# Fitting a helical minibinder to a charged patch on dihydrofolate reductase

A protein surface that mixes greasy side chains with charged ones sets a binder two tasks at once. It has to cover the hydrophobic atoms, and it has to leave each nearby charge with either a partner or access to water. Our site on bacterial dihydrofolate reductase is such a surface, with leucines, an isoleucine and a phenylalanine lying among arginines, lysines and a few acids.

The target sequence: MKISLIAAIGLNNELGFDQKMLCHLPSDLKYFREKTLNKKIVMGRKTYESIGRVLKERVNIILSKSSGFKVDGATVFNDFKSLMSALNKYDEEIMIIGGAKIYSLFMPYAKKLYLTKINSNFQADTFFPEYFDFTKIIFSTVVNDGVYQLNFLEMEKK

The starting minibinder, 94 residues long: MSEERIRRAIEVAKEEAYRVIFESGGGRRPPRSPEGFVVAELLRRGDRERAAEAIDRLVEHIAERILRRGRPRSDFAFFEEIMDQVDEIAREMR

The two are predicted to dock like this:
């Protein structure tokens, strides 16, 4: 398996505030779909609820400790160990799409990061985990999206 | 979800729909939807400008139908639902 994390973050790794995303980034909509389409995507329950639907053309996998939580069209695991055992059977890229706790769980196994860096600071109560080892930039492009400047980064460990 | 966020999501969907439909080789087979049929016919005839206008109208009609069912939770969910329908139409054209 090849674990990749995909996230949009502010200058100080801000992810969200009060269970909401920091801002709205139309350019990131295309980027996210492009990078996740036809792949397995892994998310926490809160991320699923924020999205509000199963994402088509992707295998939706949700990690939730709640034993009664079920979603039509998605596979639900109630512990990280059983999820990892299932994922280890595949020889393909698996996209971790959040939230903060899920990113933290998967970061030690990550091979690649897809980061949308927003060139701004935000009030935040959730943060993307530290990624000091990811210093090799494979791809970088800068886009203006309203008042925000975005850098789409793809990064690996040196 | 604000009206500005809805509008911007539709504009991004139009750009992506144009790419998906044109790059898929569109117009080789007629799709089931009436709006998609118009797009396919214009592409088959090589009328790129009218095809682009028809794609804009296709996306607008999809977006309007989605919004009639209730305002989406986010521009993310809205965009994804539009593109799901666009992708199906593009597949029918191949």
């Amino acid at each position: 398996m090849k674990i990749s994390l995909i996230a949009a973050i502010g200058l100080n790794n801000e992810l969200g505030f009060d269970q909401k995303m920091l801002c709205h980034l139309p350019s990131d909509l295309k980027y996210f779909r492009e990078k996740t389409l036809n792949k397995k995507i892994v998310m926490g329950r809160k991320t699923y609820e924020s999205i509000g639907r199963v994402l088509k053309e992707r295998v939706n996998i949700i990690l939730s400790k709640s034993s009664g939580f079920k979603v039509d069209g998605a596979t639900v695991f109630n512990d990280f160990k059983s999820l990892m055992s299932a994922l280890n059977k595949y020889d393909e890229e698996i996209m971790i799409i959040g939230g903060a706790k899920i990113y933290s769980l998967f970061m030690p196994y990550a091979k690649k990061l897809y980061l949308t860096k927003i060139n701004s600071n935000f009030q935040a109560d959730t943060f993307f985990p530290e990624y000091f080892d990811f210093t090799k930039i494979i791809f970088s492009t800068v886009v203006n999206d309203g008042v925000y400047q975005l850098n789409f980064l793809e990064m690996e460990k040196k | 979800m604000s009206e500005e966020r809805i509008r911007r999501a539709i504009e991004v969907a139009k750009e992506e729909a144009y790419r998906v439909i044109f790059e898929s080789g569109g117009g080789r087979r007629p799709p089931r939807s009436p709006e998609g049929f118009v797009v396919a016919e214009l592409l088959r005839r090589g009328d790129r400008e009218r095809a682009a206008e028809a794609i804009d109208r296709l996306v607008e009609h999809i977006a309007e139908r989605i919004l009639r069912r209730g305002r989406p939770r986010s521009d993310f969910a809205f965009f994804e639902e539009i593109m799901d329908q666009v992708d199906e139409i593009a597949r029918e054209m191949r």

The binder meets the target through helix 1, helix 4 and the loop leading into helix 4. Every structure and binding verdict here comes from a computed prediction, with nothing measured. Each mutant is compared with the parent sequence, meaning the best design up to that point.

## Helix 1 and an outlying loop

The first mutant, Arg5→Glu, reverses the charge of a helix 1 residue that rests against the target's His24. Here is the call for this substitution: predicted binding is flat. Glu5 keeps the contact and adds a hydrogen bond to the histidine, which suggests that either charge is acceptable here. The parent sequence keeps Arg5.

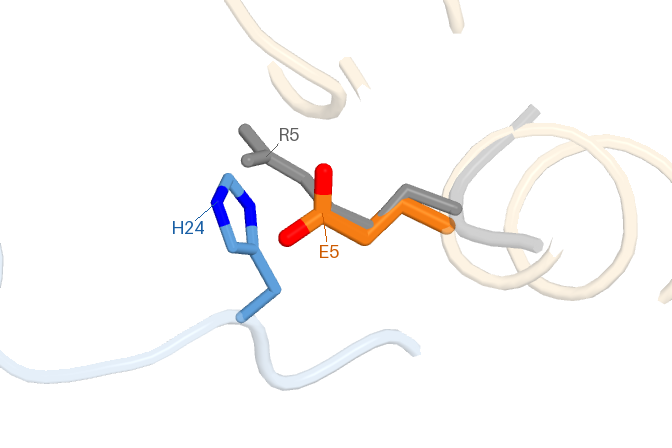
Arg5→Glu beside target His24, with the old side chain in gray, the new one in orange and the target in blue. In every panel, a dashed line is a polar contact in that particular model; only those that persist from model to model count as bonds in the text.

Arg32→Tyr alters a binder loop residue that has no lasting contact with the target. With this substitution, the binder's modelled hold loosens. The mutant has no reliable bound arrangement, so contacts cannot explain the loss, and Arg32 stays.

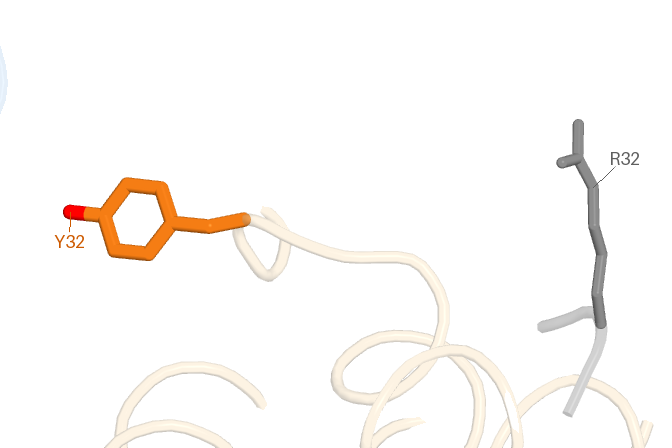
Arg32→Tyr laid onto the parent's pose, with no target residue near enough to draw.

## Helix 4 and its surroundings

Asp84→Tyr replaces a helix 4 acid that forms salt bridges with the target's Arg33 and Arg53 and leans on its Lys56. The bottom line is poorer predicted binding. The mutant cannot be placed with confidence, but a likely reason is that a bulky, neutral ring cannot stand in for a carboxylate between two arginines.

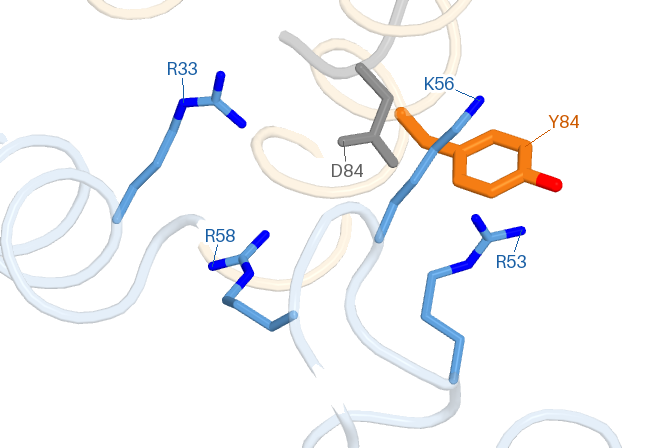
Asp84→Tyr among target Arg33, Arg53, Lys56 and Arg58.

The next mutant combines Glu16→Asp, Ser74→Met, Asp75→Trp and Asp84→Trp. In the parent sequence, Glu16 lies against target Lys30, Ser74 grazes target Ile51, Asp75 hydrogen-bonds to target His24, and Asp84 holds its two salt bridges. The combination is expected to weaken binding greatly. No trustworthy pose emerges. Losing Asp84 again is a plausible contributor, though the blame cannot be assigned to any one change.

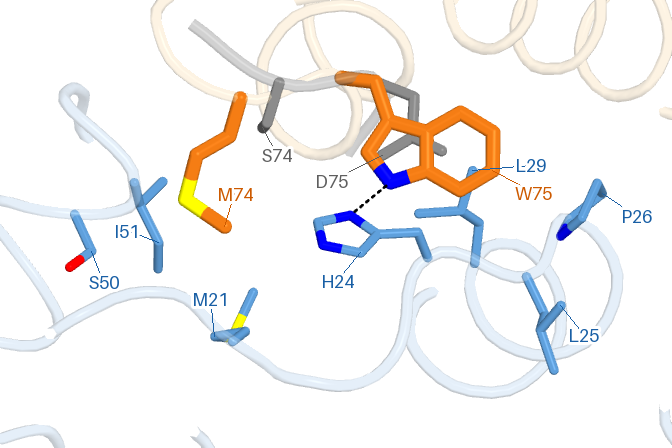
Asp75→Trp and Ser74→Met near target residues including His24, Leu29 and Ile51.

Phe79→Tyr adds a hydroxyl to a helix 4 ring that sits against the target's Leu29, Lys30 and Arg33. The computed verdict on this mutant is inconsequential. Tyr79 touches the same residues, while binder Glu16 gains a salt bridge to target Lys30. The shared aromatic ring probably does the useful work, and Phe79 is retained.

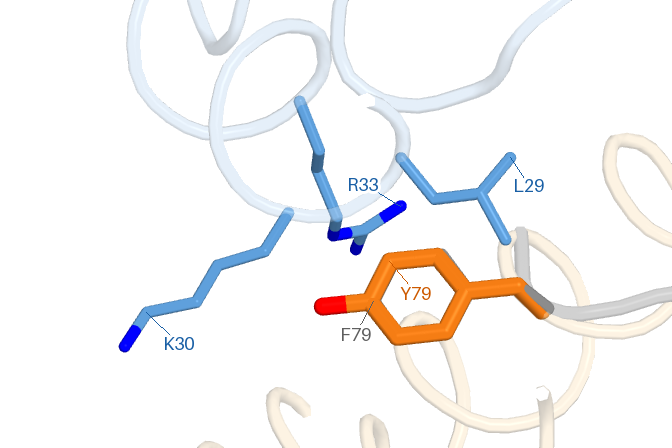
Phe79→Tyr against target Leu29, Lys30 and Arg33.

Next door, Glu80→Arg changes a residue that pairs with the target's Arg33 and Arg58 and touches its Leu55. The call here is that predicted binding is sharply down. There is no dependable pose to inspect, but the substitution would remove both salt bridges and put a positive charge beside two others, so repulsion is a reasonable inference.

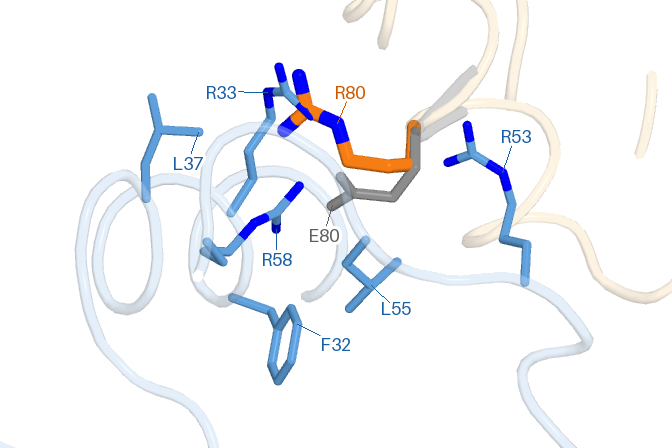
Glu80→Arg laid onto the parent's pose, near target residues including Arg33, Leu55 and Arg58.

## The histidine edge and the hydrophobic patch

Arg5→Asn puts a short, neutral amide where the arginine rests on target His24. With it, the predicted hold on the target is unchanged. Like glutamate, Asn5 keeps the contact and adds a hydrogen bond. Such a bond may be worth little more than the bonds to water that it replaces.

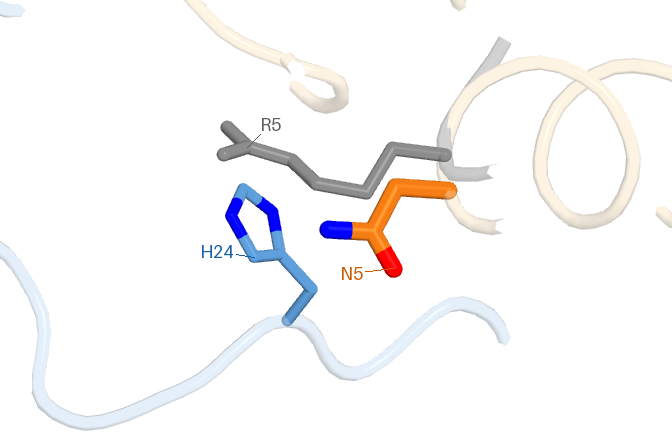
Arg5→Asn next to target His24.

Phe76→Met swaps a rigid ring for a flexible chain where helix 4 meets the target's Leu29, Phe32, Ile51 and Leu55. The bottom line is improved predicted binding, and Met76 enters the parent sequence. In this model it touches only Phe32 and Ile51 of that group, and binder Asp75 loses its hydrogen bond to target His24. However, binder Ser74 now meets target Ile51 and hydrogen-bonds to its backbone, while binder Ala77 reaches target Arg53. The slimmer side chain may let its neighbours settle closer.

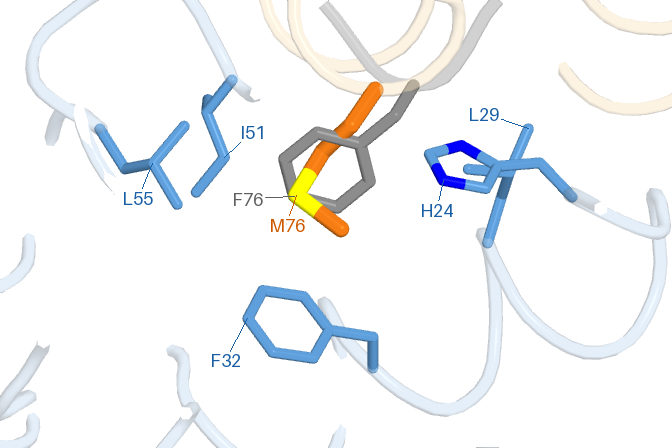
Phe76→Met with target His24, Leu29, Phe32, Ile51 and Leu55.

On helix 1, Arg8→Phe replaces a residue that lies on target Pro26 and forms a salt bridge with target Asp145. This substitution is expected to leave binding as it is. Phe8 gives up the salt bridge but covers target His24 as well as Pro26, perhaps an even trade. Arg8 stays.

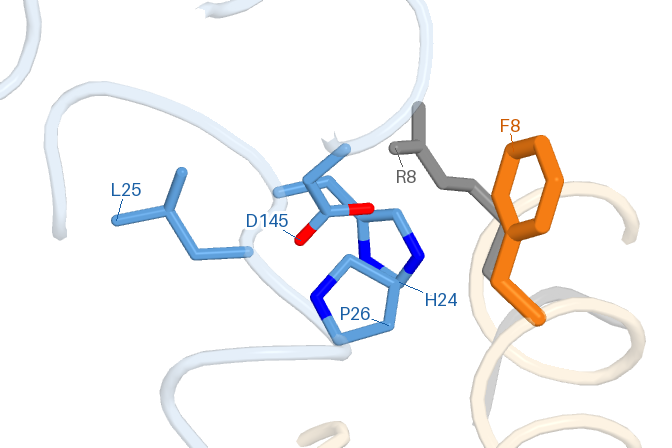
Arg8→Phe near target His24, Leu25, Pro26 and Asp145.

Ala9→Val enlarges the adjacent binder residue, which makes no consistent contact with the target. The computed verdict is beneficial, and Val9 is carried forward. It only brushes the target's Pro26 and Leu29. It may fill a small gap beside these hydrophobic residues, although such light contact does not fully explain the gain.

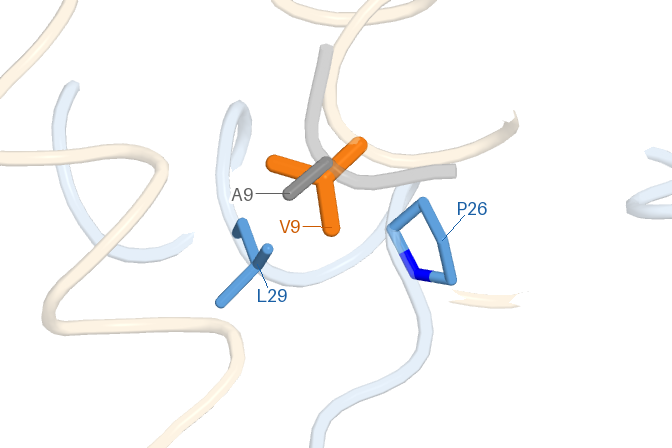
Ala9→Val facing target Pro26 and Leu29.

## Across both helices and the loop

Arg5→Met, Arg8→Lys, Glu15→Ile and Asp87→Phe arrive together. Beforehand, Arg5 and Glu15 skim the target's His24 and Lys30 respectively, Arg8 engages its Pro26 and Asp145, and Asp87 pairs with its Arg33. The call for the set is that predicted binding is flat, so none is kept. Met5 packs against target His24 and Pro26, Ile15 against Lys30, and Phe87 against Arg33 and Leu37. The salt bridges from binder positions 8 and 87 disappear, while binder Asp75 and Arg91 gain contacts. These gains and losses may cancel.

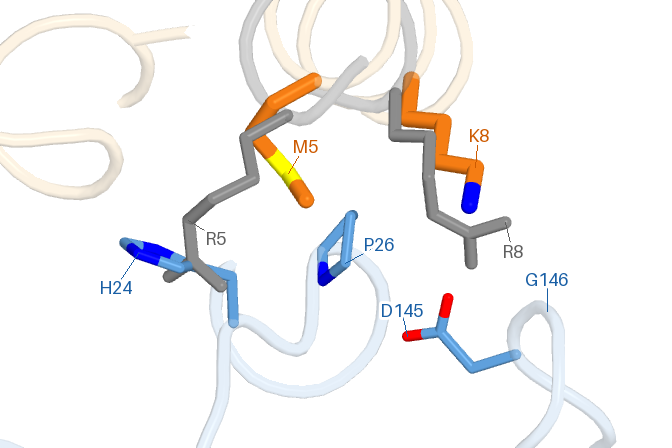
Arg8→Lys and Arg5→Met with target His24, Pro26, Asp145 and Gly146.

Another mutant carries Arg8→Asn, Val9→Lys, Ser74→Tyr and Met76→Ile. Arg8, Val9 and Ser74 begin with the contacts already described, and Met76 now touches target Leu29 as well as Phe32 and Ile51. With these substitutions, the modelled hold loosens. Asn8 loses target Asp145, Ile76 loses target Phe32, and Tyr74 lies along the target's Ser50 to Gly52 without the backbone hydrogen bond. Lys9 brings a charged side chain against target His24 and Leu29. Several of these changes could be costly, and this mutant does not separate them.

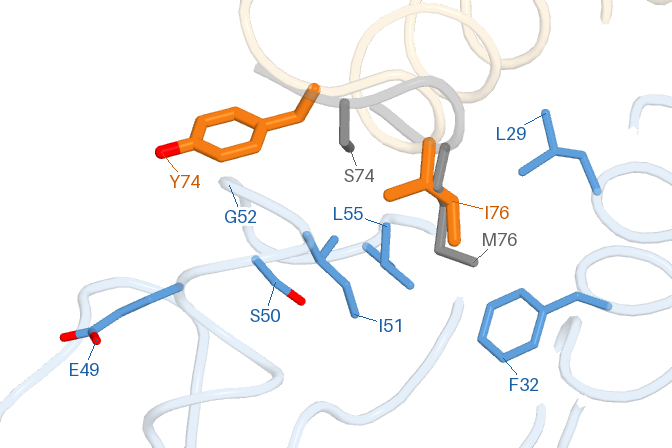
Met76→Ile and Ser74→Tyr near target residues including Leu29, Phe32, Ser50, Ile51 and Gly52.

## The two ends of helix 4

Asp75→Arg reverses a charge at the start of helix 4, where the aspartate now only grazes the target's His24 and Leu29. The bottom line is that predicted binding is unaffected. Arg75 hydrogen-bonds to the backbone of His24, and charge alone seems to matter little here. Asp75 remains.

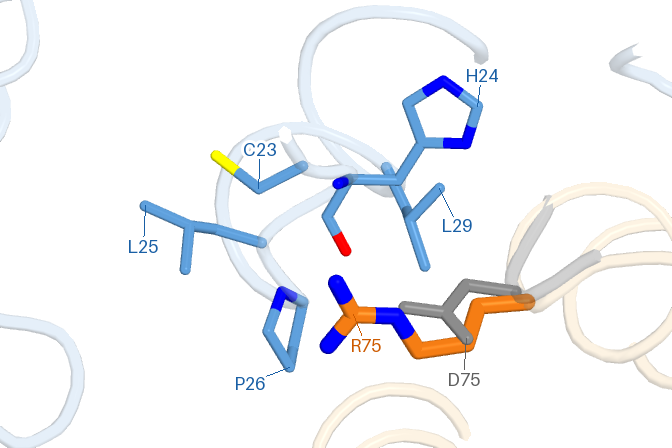
Asp75→Arg beside target Cys23, His24, Leu25, Pro26 and Leu29.

Toward the other end, Asp87→Ser removes a salt bridge to target Arg33. This substitution is expected to improve binding, and it joins the parent sequence. Ser87 hydrogen-bonds to the same arginine, while binder Arg5 and Asp75 renew their contacts with target His24. Because binder Glu80 and Asp84 already pair with Arg33, a third acid may crowd in more negative charge than is useful.

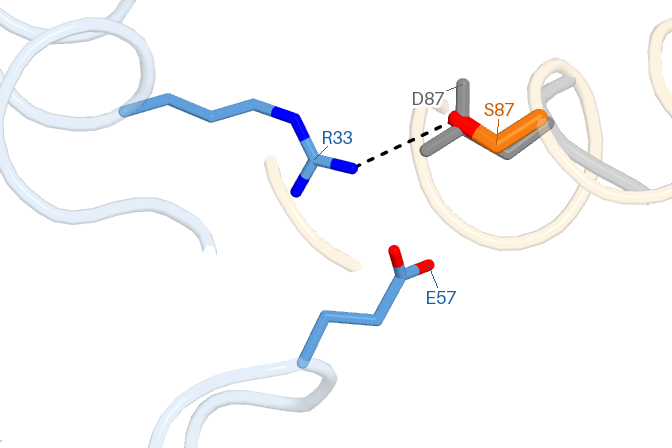
Asp87→Ser with target Arg33 and Glu57.

## Helix 1 and the supporting scaffold

Glu15→Tyr places a ring at a helix 1 position that lightly touches target Lys30. The computed verdict is detrimental. Tyr15 does settle against the lysine, but binder Arg5 loses its packing on target His24, and Asp75 its hydrogen bond there. A local gain may come at the price of a shift elsewhere.

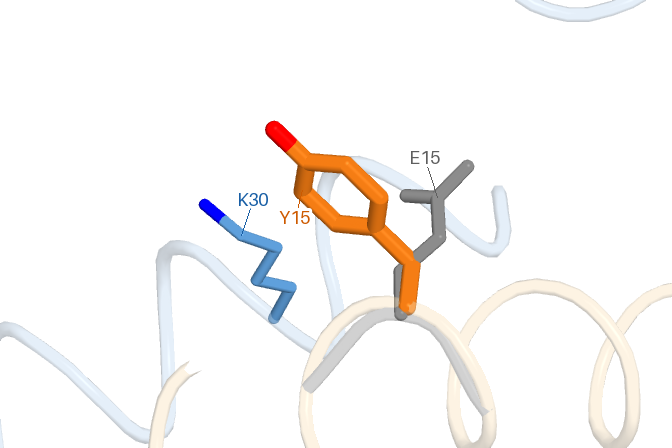
Glu15→Tyr alongside target Lys30.

Arg5→Glu, Phe37→Ala, Ala52→Gln and Asp75→Ser make up the next mutant. Arg5 and Asp75 both hydrogen-bond to target His24, whereas Phe37 in binder helix 2 and Ala52 in helix 3 have no stable target contact. Here the call is that predicted binding is up, and all four are adopted. Glu5 rests on His24 and Ser75 keeps a hydrogen bond to it. Binder Glu16 gains contact with target Glu34, while binder Ser74 stops packing against target Ile51. These modest changes do not explain the gain, and no single substitution can take the credit, though Arg5→Glu alone is neutral in the starting design.

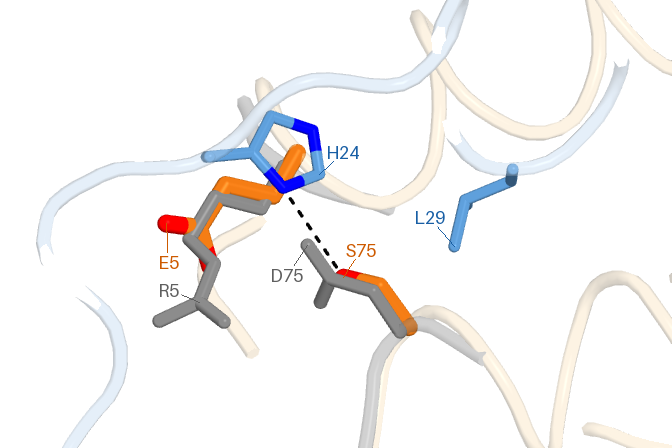
Asp75→Ser and Arg5→Glu near target His24 and Leu29.

Arg8→Asn, this time alone, shortens a residue that lies on target Pro26 and holds target Asp145 by both side chain and backbone. With this substitution, the predicted hold is unchanged. Asn8 lets go of Asp145 and sits against the target's His24 and Pro26, again suggesting that the salt bridge is dispensable. The parent sequence keeps Arg8.

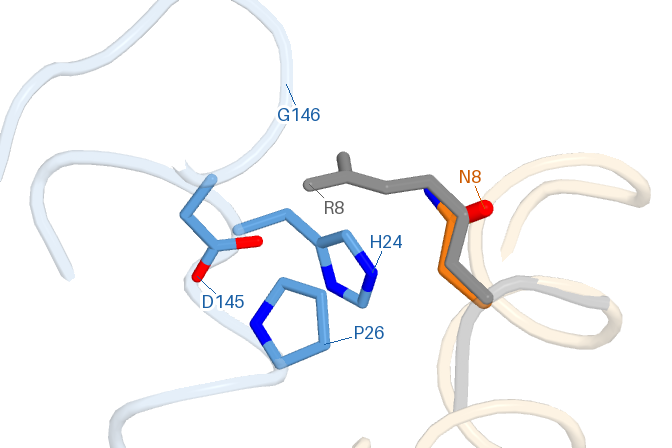
Arg8→Asn with target His24, Pro26, Asp145 and Gly146.

## The whole interface

The best design carries Arg5→Glu, Ala9→Val, Phe37→Ala, Ala52→Gln, Asp75→Ser, Phe76→Met and Asp87→Ser. It is predicted to bind far better than the start, with a confidently modelled interface.

Its sequence: MSEEEIRRVIEVAKEEAYRVIFESGGGRRPPRSPEGAVVAELLRRGDRERAQEAIDRLVEHIAERILRRGRPRSSMAFFEEIMDQVSEIAREMR

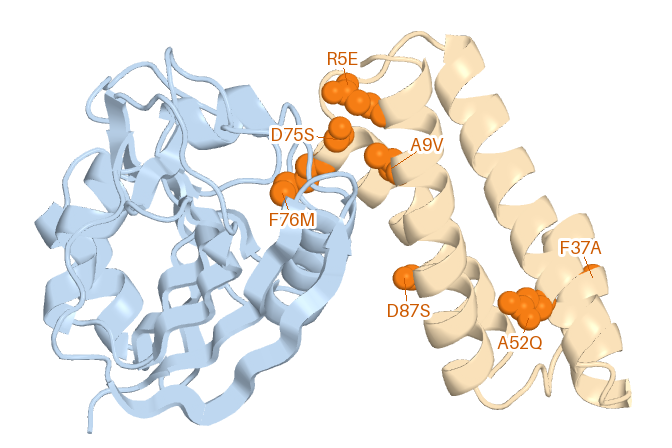
The final complex, with the target in pale blue, the binder in pale orange and side chains that differ from the start as orange spheres.

The predictions favor an interface built around helix 4, with acids at binder positions 80 and 84 facing the target's Arg33, Arg53 and Arg58. At position 87, a small, neutral hydrogen-bonding residue does better than another acid. The hydrophobic patch prefers flexible methionine to phenylalanine at binder position 76 and accepts either phenylalanine or tyrosine at 79. Nearby, binder Ser74 supplies a hydrogen bond to the target's backbone.

On helix 1, the models favor valine over alanine at position 9. Binder positions 5, 8 and 75, around the target's His24 and Pro26, tolerate varied side chains, and an added hydrogen bond there does not by itself improve predicted binding.

The predictions argue against a positive charge at binder position 80, an aromatic ring in place of Asp84, and tyrosine at 15 or 32. Above all, they favor keeping the target's arginines paired while covering its hydrophobic patch with side chains that leave their neighbours room to fit.